# Mutating a helical minibinder against a BolA family transcriptional regulator

The starting design was an 85-residue helical minibinder that rested its first and fourth helices against a BolA family transcriptional regulator from Pseudomonadota.

Target sequence: MTEQELINLLRASFPDAEISVSLDGSHVEITVVTPEFEGLRPVARQQRVYAPLAALIADGTLHAVNITAQTP

Starting binder sequence: SSKKKEEFQKVIDTFFLTQSSDSELLKKAYKLFRKALENGDEDALKELKSLKEKIKAEAGDDPADKNKAEIVADLYDDLVKIMNQ

Here is the predicted structure of the unmutated complex.
């Protein structure tokens, strides 16, 4: 799994977002900035970012996932 | 309901088990969430109320740490609702 593959996966899920990914082994730092998050509770934003990553978390490809989910 | 508890348990497990292993406050919070949810432990819930404020304070200005603190507080609010049913 490369950073670009992870960016592409997130881009498919968030077509209008600014996305930043920093991948170090199985540890990933993700920033997603999108108006889609307006009015969402923090847990809802978190779950929204987890959704495209679910298989990678489940199979152990990603062990630590640090998310910053913001509005523009 | 029993379905709400199961769904909530998945949410807390996914969030806490994907955090960095070097946060002792988050590790403690996870244990307390599980204890309160599984055993109806009111003392664990009270301890969580205090701990979520410590997590917020330790986050400082780091956006990733602030995001984690917001999620812990949001989960605590949901836990209170589940335990009061």

All structures and changes in binding described here were computed, not measured.

On binder helix 1, Val11, Thr14 and Phe15 lay against the target's helical residues Gln47, Tyr50 and Gln46, respectively. Binder Thr18 hydrogen-bonded to target Tyr50 and paired backbone to backbone with Val65 on a target strand.

On binder helix 4, Asn67 hydrogen-bonded to the target's Gln46 and Ile67 backbone, and Lys68 to the target's Asn66. The binder's Glu70, Ile71, Asp74 and Leu75 surrounded a nonpolar patch formed by target Pro42 and Val43, while its Asp74 and Asp78 made salt bridges with target Arg41.

Every mutation was in the binder, and each mutant was compared with the parent sequence, meaning the best design up to that point.

## Leucine in place of Ser20 and glutamine in place of Leu75

Ser20, in a binder loop, grazed target Ala64, and Leu75 rested on target Val43. The complex bearing both mutations was predicted to be looser than with the parent sequence, so neither was kept.

Leu20 settled against target His27 and Ala64, and Gln75 still met Val43. However, the hydrogen bonds from binder Thr18 to target Tyr50 and from binder Asp74 to the target's Val43 backbone disappeared, as did binder Val11's contact. A polar amide may have been a poor partner for valine, although the two mutations were not tested separately.

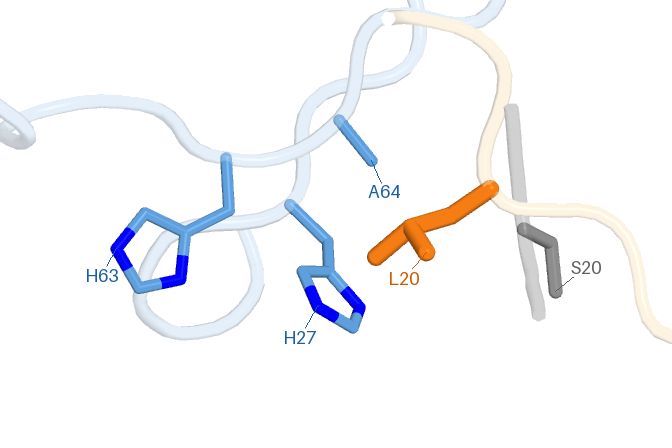
Leucine in place of Ser20, with the old side chain in gray, the new one in orange, and target His27, His63 and Ala64 in blue. The close-ups each come from a single predicted structure, whose polar contacts are dashed; the text goes by what most predictions agree on, which may be fewer bonds.

## Isoleucine in place of Val11

Val11 leaned on target Gln47 from helix 1. Isoleucine here, compared with the parent sequence, was predicted to preserve affinity for the target. It touched the same glutamine, so the extra methylene apparently found nothing useful to cover. Valine stayed.

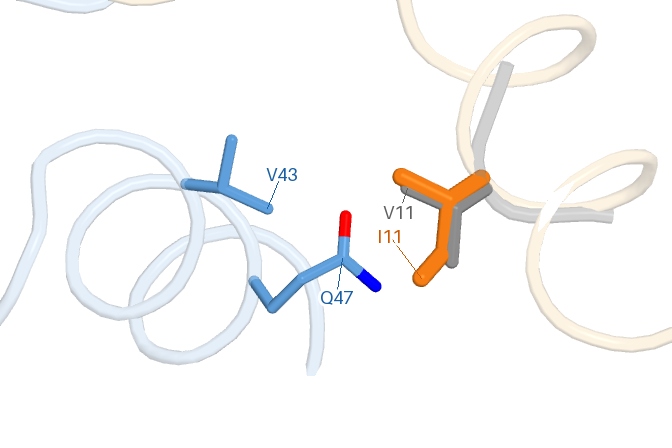
Isoleucine in place of Val11, beside target Val43 and Gln47.

## Isoleucine in place of Phe15 and arginine in place of Lys68

Phe15 lay against target Gln46, and Lys68 hydrogen-bonded to target Asn66. Changing both yielded a binder expected to grip the target about as firmly as the parent sequence, which was retained.

Ile15 only brushed the target helix, Arg68 only brushed Asn66, and binder Val11 lost its contact. Meanwhile, binder Ser20 closed on target Ala64, and binder Asn67 gained a hydrogen bond to the backbone of target Ala69. The gains and losses may have roughly cancelled.

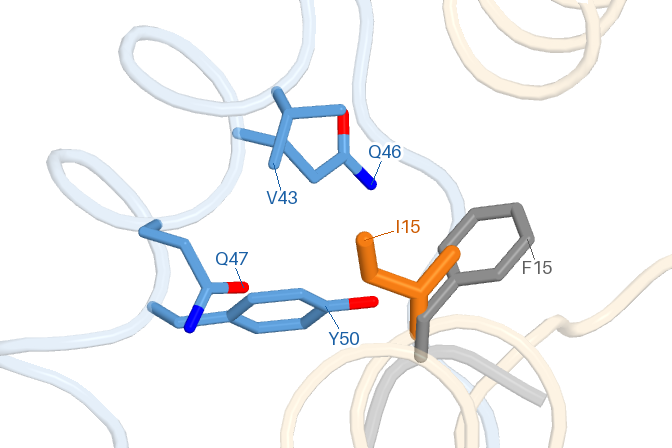
Isoleucine in place of Phe15, with target Val43, Gln46, Gln47 and Tyr50.

## Asparagine in place of Pro63

Pro63, early in helix 4, made only glancing contact with target Thr68 and Gln70. With asparagine there, the modelled complex was likely looser than with the parent sequence, and proline stayed.

Asn63 touched those residues just as lightly. Binder Val11 came away from target Gln47, but that had also happened in the preceding, neutral mutant, so the contacts explained little. Proline often suits the first turn of a helix, and its rigidity may have helped here.

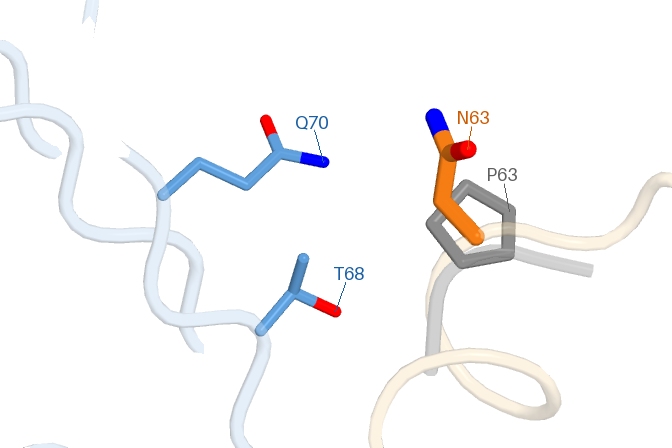
Asparagine in place of Pro63, near target Thr68 and Gln70.

## Leucine in place of Thr14

Thr14 sat against the ring of target Tyr50. Leucine in this helix 1 position was predicted to enhance affinity relative to the parent sequence.

Leu14 kept the tyrosine contact and also reached target Ile57. The longer, nonpolar side chain probably covered this hydrophobic surface more fully, and leucine also favors helices more than threonine does. This mutant became the parent sequence.

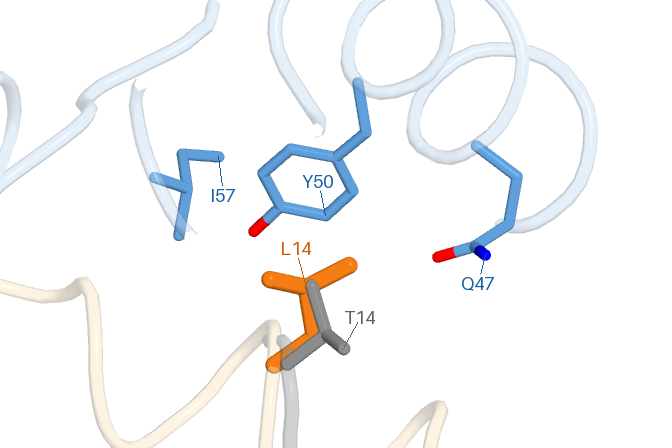
Leucine in place of Thr14, with target Gln47, Tyr50 and Ile57.

## Lysine in place of Leu75

Leu75 covered target Val43 from helix 4. Lysine there yielded a binder predicted to grip the target far less firmly than the parent sequence, and it was dropped.

No reliable bound arrangement emerged, so there were no new contacts to interpret. A plausible cause was the cost of pulling a charged group out of water beside a valine, perhaps compounded by the positive charge of target Arg41 nearby.

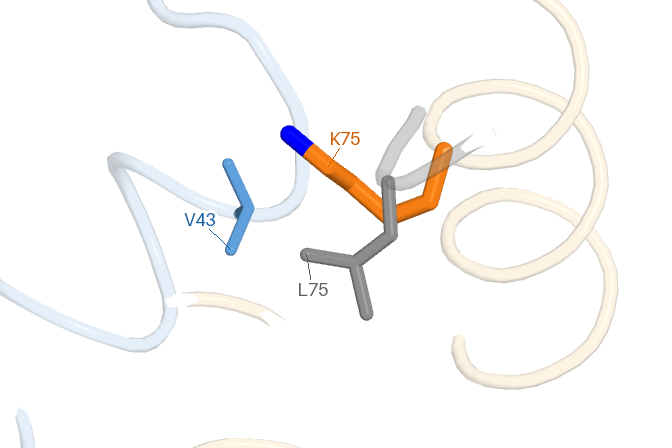
Lysine in place of Leu75, shown with target Val43.

## Tyrosine in place of Ile71

In the current parent sequence, Ile71 nestled among target Pro42, Val43 and Gln46. The complex with tyrosine in its place was computed to be far looser, so isoleucine stayed.

Tyr71 held on to Gln46 but lost both Pro42 and Val43, and new packing between binder Lys68 and target Asn66 did not compensate. The long, rigid ring was probably too large for a space suited to a compact aliphatic group.

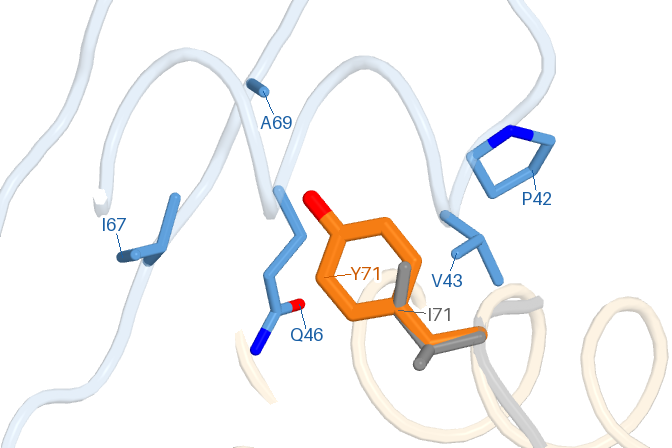
Tyrosine in place of Ile71, among target Pro42, Val43, Gln46, Ile67 and Ala69.

## Arginine in place of Leu75

This mutant again replaced the leucine resting on target Val43. Compared with the parent sequence, arginine was predicted to reduce affinity sharply, and it was not kept.

As with lysine, the binder could not be placed on the target with any certainty. Both results, along with the milder setback of the glutamine-containing mutant, suggested that position 75 needed a nonpolar side chain.

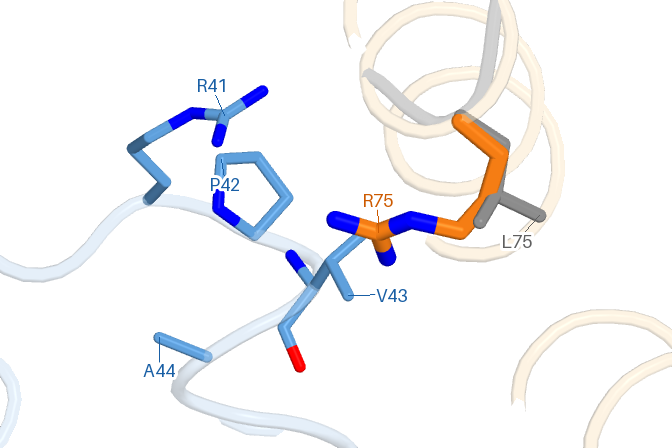
Arginine in place of Leu75, overlaid on the earlier design's pose, with target Arg41, Pro42, Val43 and Ala44.

## Phenylalanine in place of Gln19 and tyrosine in place of Asn67

Gln19, in a binder loop, skimmed target Tyr50, Val65 and Asn66. Binder Asn67 hydrogen-bonded to the backbone of target Ile67 and lay against target Thr68. The double mutant was expected to hold the target much less firmly than the parent sequence and was discarded.

Phe19 met target Asn66. Tyr67 spread over target Gln46, Ile67, Thr68 and Ala69, hydrogen-bonding to Gln46 and the Pro42 backbone. Yet the bond to the strand backbone was gone, binder Leu14 lost target Ile57, and binder Ile71 lost target Gln46. The added bulk may have pried the existing interface out of position, though neither ring could be blamed alone.

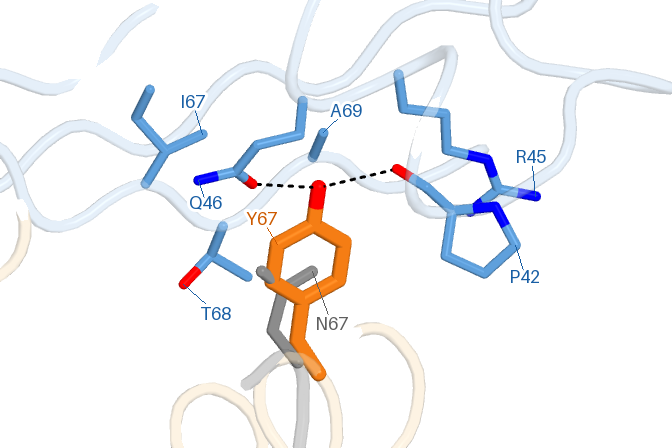
Tyrosine in place of binder Asn67, with target Pro42, Arg45, Gln46, Ile67, Thr68 and Ala69.

## Tryptophan in place of Phe15

In this parent sequence, Phe15 only lightly touched target Gln46 and Tyr50. The complex bearing tryptophan was predicted to be looser, and phenylalanine remained.

Trp15 made fuller contact with Tyr50, so the contacts did not account for the loss. The larger indole may have been harder to accommodate, which would fit the earlier tolerance of a smaller isoleucine in a double mutant.

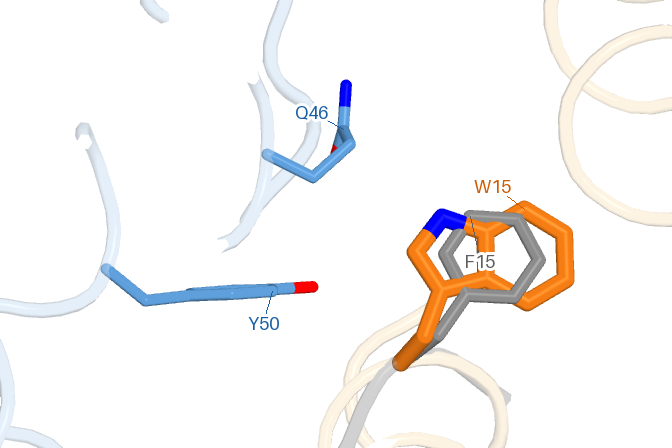
Tryptophan in place of Phe15, beside target Gln46 and Tyr50.

## Glutamate in place of Asp78

Asp78, on helix 4, formed a salt bridge with target Arg41. Glutamate, compared with the parent sequence, was predicted to reduce affinity and was not adopted.

Glu78 carried the same charge but scarcely met the arginine, and binder Asn67 slipped off target Thr68. The extra methylene probably put the carboxylate in a poorer position for pairing.

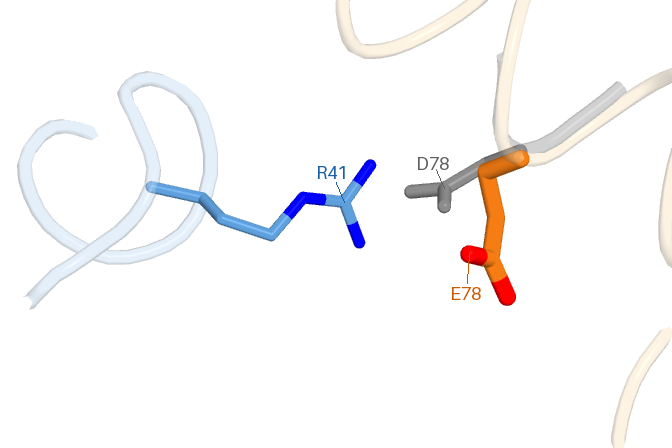
Glutamate in place of Asp78, next to target Arg41.

## Lysine in place of Arg34 and aspartate in place of Glu70

Arg34, on helix 2, had no lasting contact with the target, while Glu70 lay against target Pro42. Together the mutations yielded a binder predicted to grip the target more firmly than the parent sequence.

Lys34 likewise made no consistent contact, and Asp70 still rested on Pro42, leaving the gain unexplained. A shorter acid might lose less freedom on binding, but neither mutation was tested alone. Both joined Leu14 in the parent sequence.

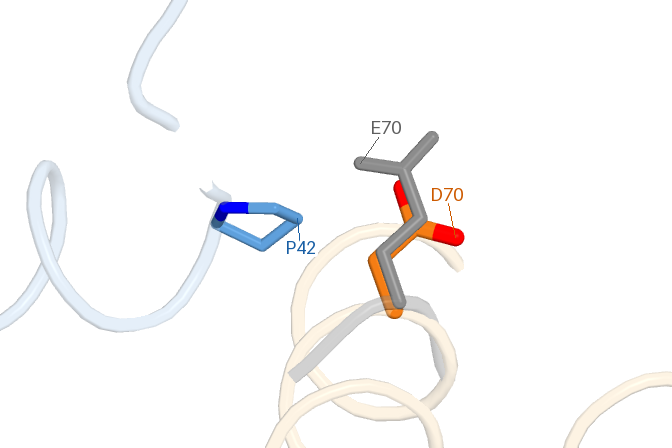
Aspartate in place of Glu70, beside target Pro42.

## Leucine in place of Ala64

Ala64, on helix 4, lay just within reach of target Glu29 and Thr68. With leucine there, the modelled complex was likely about as tight as with the parent sequence, so alanine stayed.

Leu64 found target Asn66, but binder Asn67 lost its packing against target Ile67, and binder Ile71 left target Val43. The larger side chain seemed to trade contacts without a net benefit.

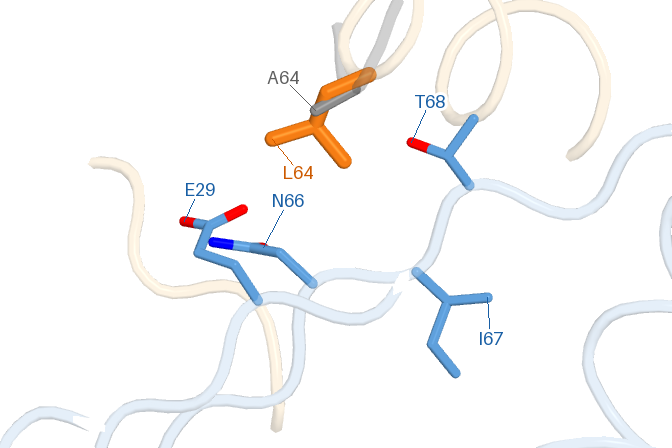
Leucine in place of binder Ala64, with target Glu29, Asn66, Ile67 and Thr68.

## Proline in place of Asp22 and valine in place of Leu79

Neither Asp22, in a loop, nor Leu79, on helix 4, consistently touched the target. The pair of mutations was predicted to preserve the affinity of the parent sequence and was not carried forward.

The new residues also stayed out of the interface. Binder Ser20 gained a hydrogen bond to target His27 while binder Thr18 lost its packing against target Val65, possibly an even exchange.

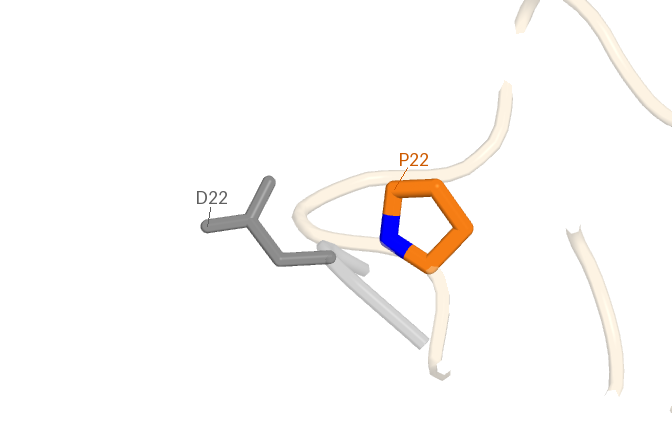
Proline in place of Asp22, with no target residue near enough to be drawn.

## Valine in place of Ile71

Ile71 still contacted target Pro42, Val43 and Gln46. Valine there gave a binder expected to grip the target more firmly than the parent sequence, and it was carried forward.

Val71 kept Pro42 and Gln46 but gave up Val43, so added contact was not the explanation. Taken with the tyrosine mutant, this suggested a cramped site where a smaller branched side chain let helix 4 sit more comfortably.

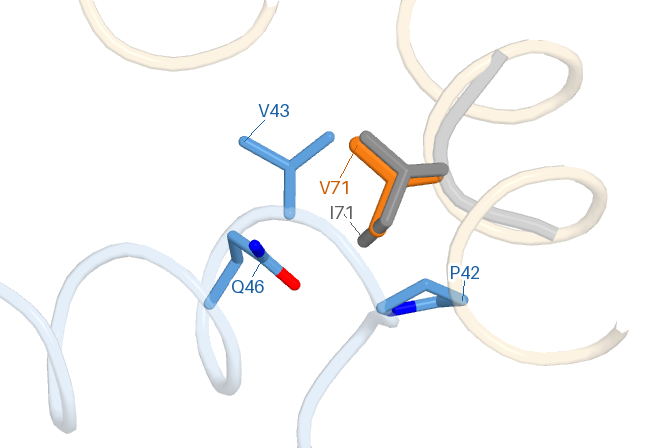
Valine in place of Ile71, among target Pro42, Val43 and Gln46.

## Alanine in place of Lys10

Lys10 sat on helix 1 without any persistent target contact. The complex bearing alanine was predicted to be essentially as tight as with the parent sequence. Ala10 did not engage the target either, which probably explained the indifference, and lysine stayed.

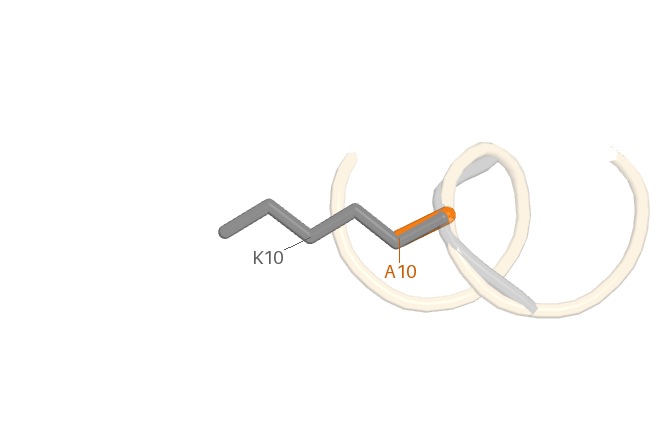
Alanine in place of Lys10, with no target residue close enough to show.

## The best design and what the target favors

Best binder sequence: SSKKKEEFQKVIDLFFLTQSSDSELLKKAYKLFKKALENGDEDALKELKSLKEKIKAEAGDDPADKNKADVVADLYDDLVKIMNQ

This design carried leucine in place of Thr14, lysine in place of Arg34, aspartate in place of Glu70 and valine in place of Ile71. It was predicted to bind far better than the starting design, and its interface was modelled with confidence.

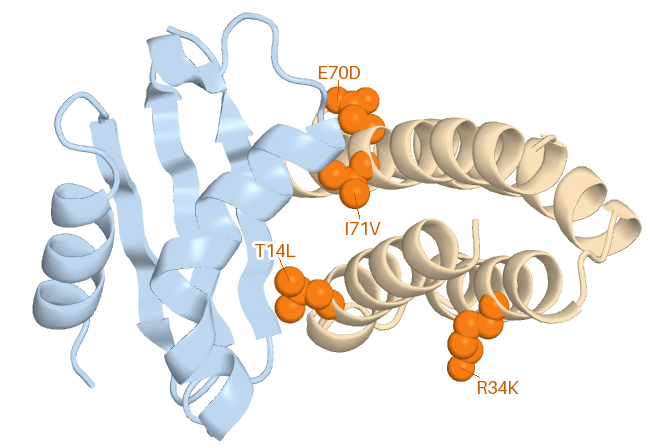
The whole final complex, with the target in pale blue, the binder in pale orange, and side chains that differ from the start as orange spheres.

On binder helix 1, the predictions favored leucine at position 14, long enough to span target Tyr50 and Ile57. Binder Val11 and Phe15 covered target Gln47 and Gln46 and gained nothing from enlargement. Binder Thr18, never mutated, tied the helix to target Tyr50 and Val65.

On binder helix 4, they favored a compact valine at 71 against target Pro42 and Gln46, and nonpolar leucine at 75 over target Val43. Short polar residues framed that core: binder Asn67 bonded to the target's strand backbone, binder Asp70 rested on target Pro42, and binder Asp74 and Asp78 paired with target Arg41. Aspartate was preferred to glutamate at 78, and proline to asparagine at 63.

The predictions argued most strongly against positive charge at binder position 75, tyrosine at 71, and aromatic rings at 19 and 67 together. Overall, they favored side chains sized to the available space, since new contacts brought no benefit when established ones were lost along the way.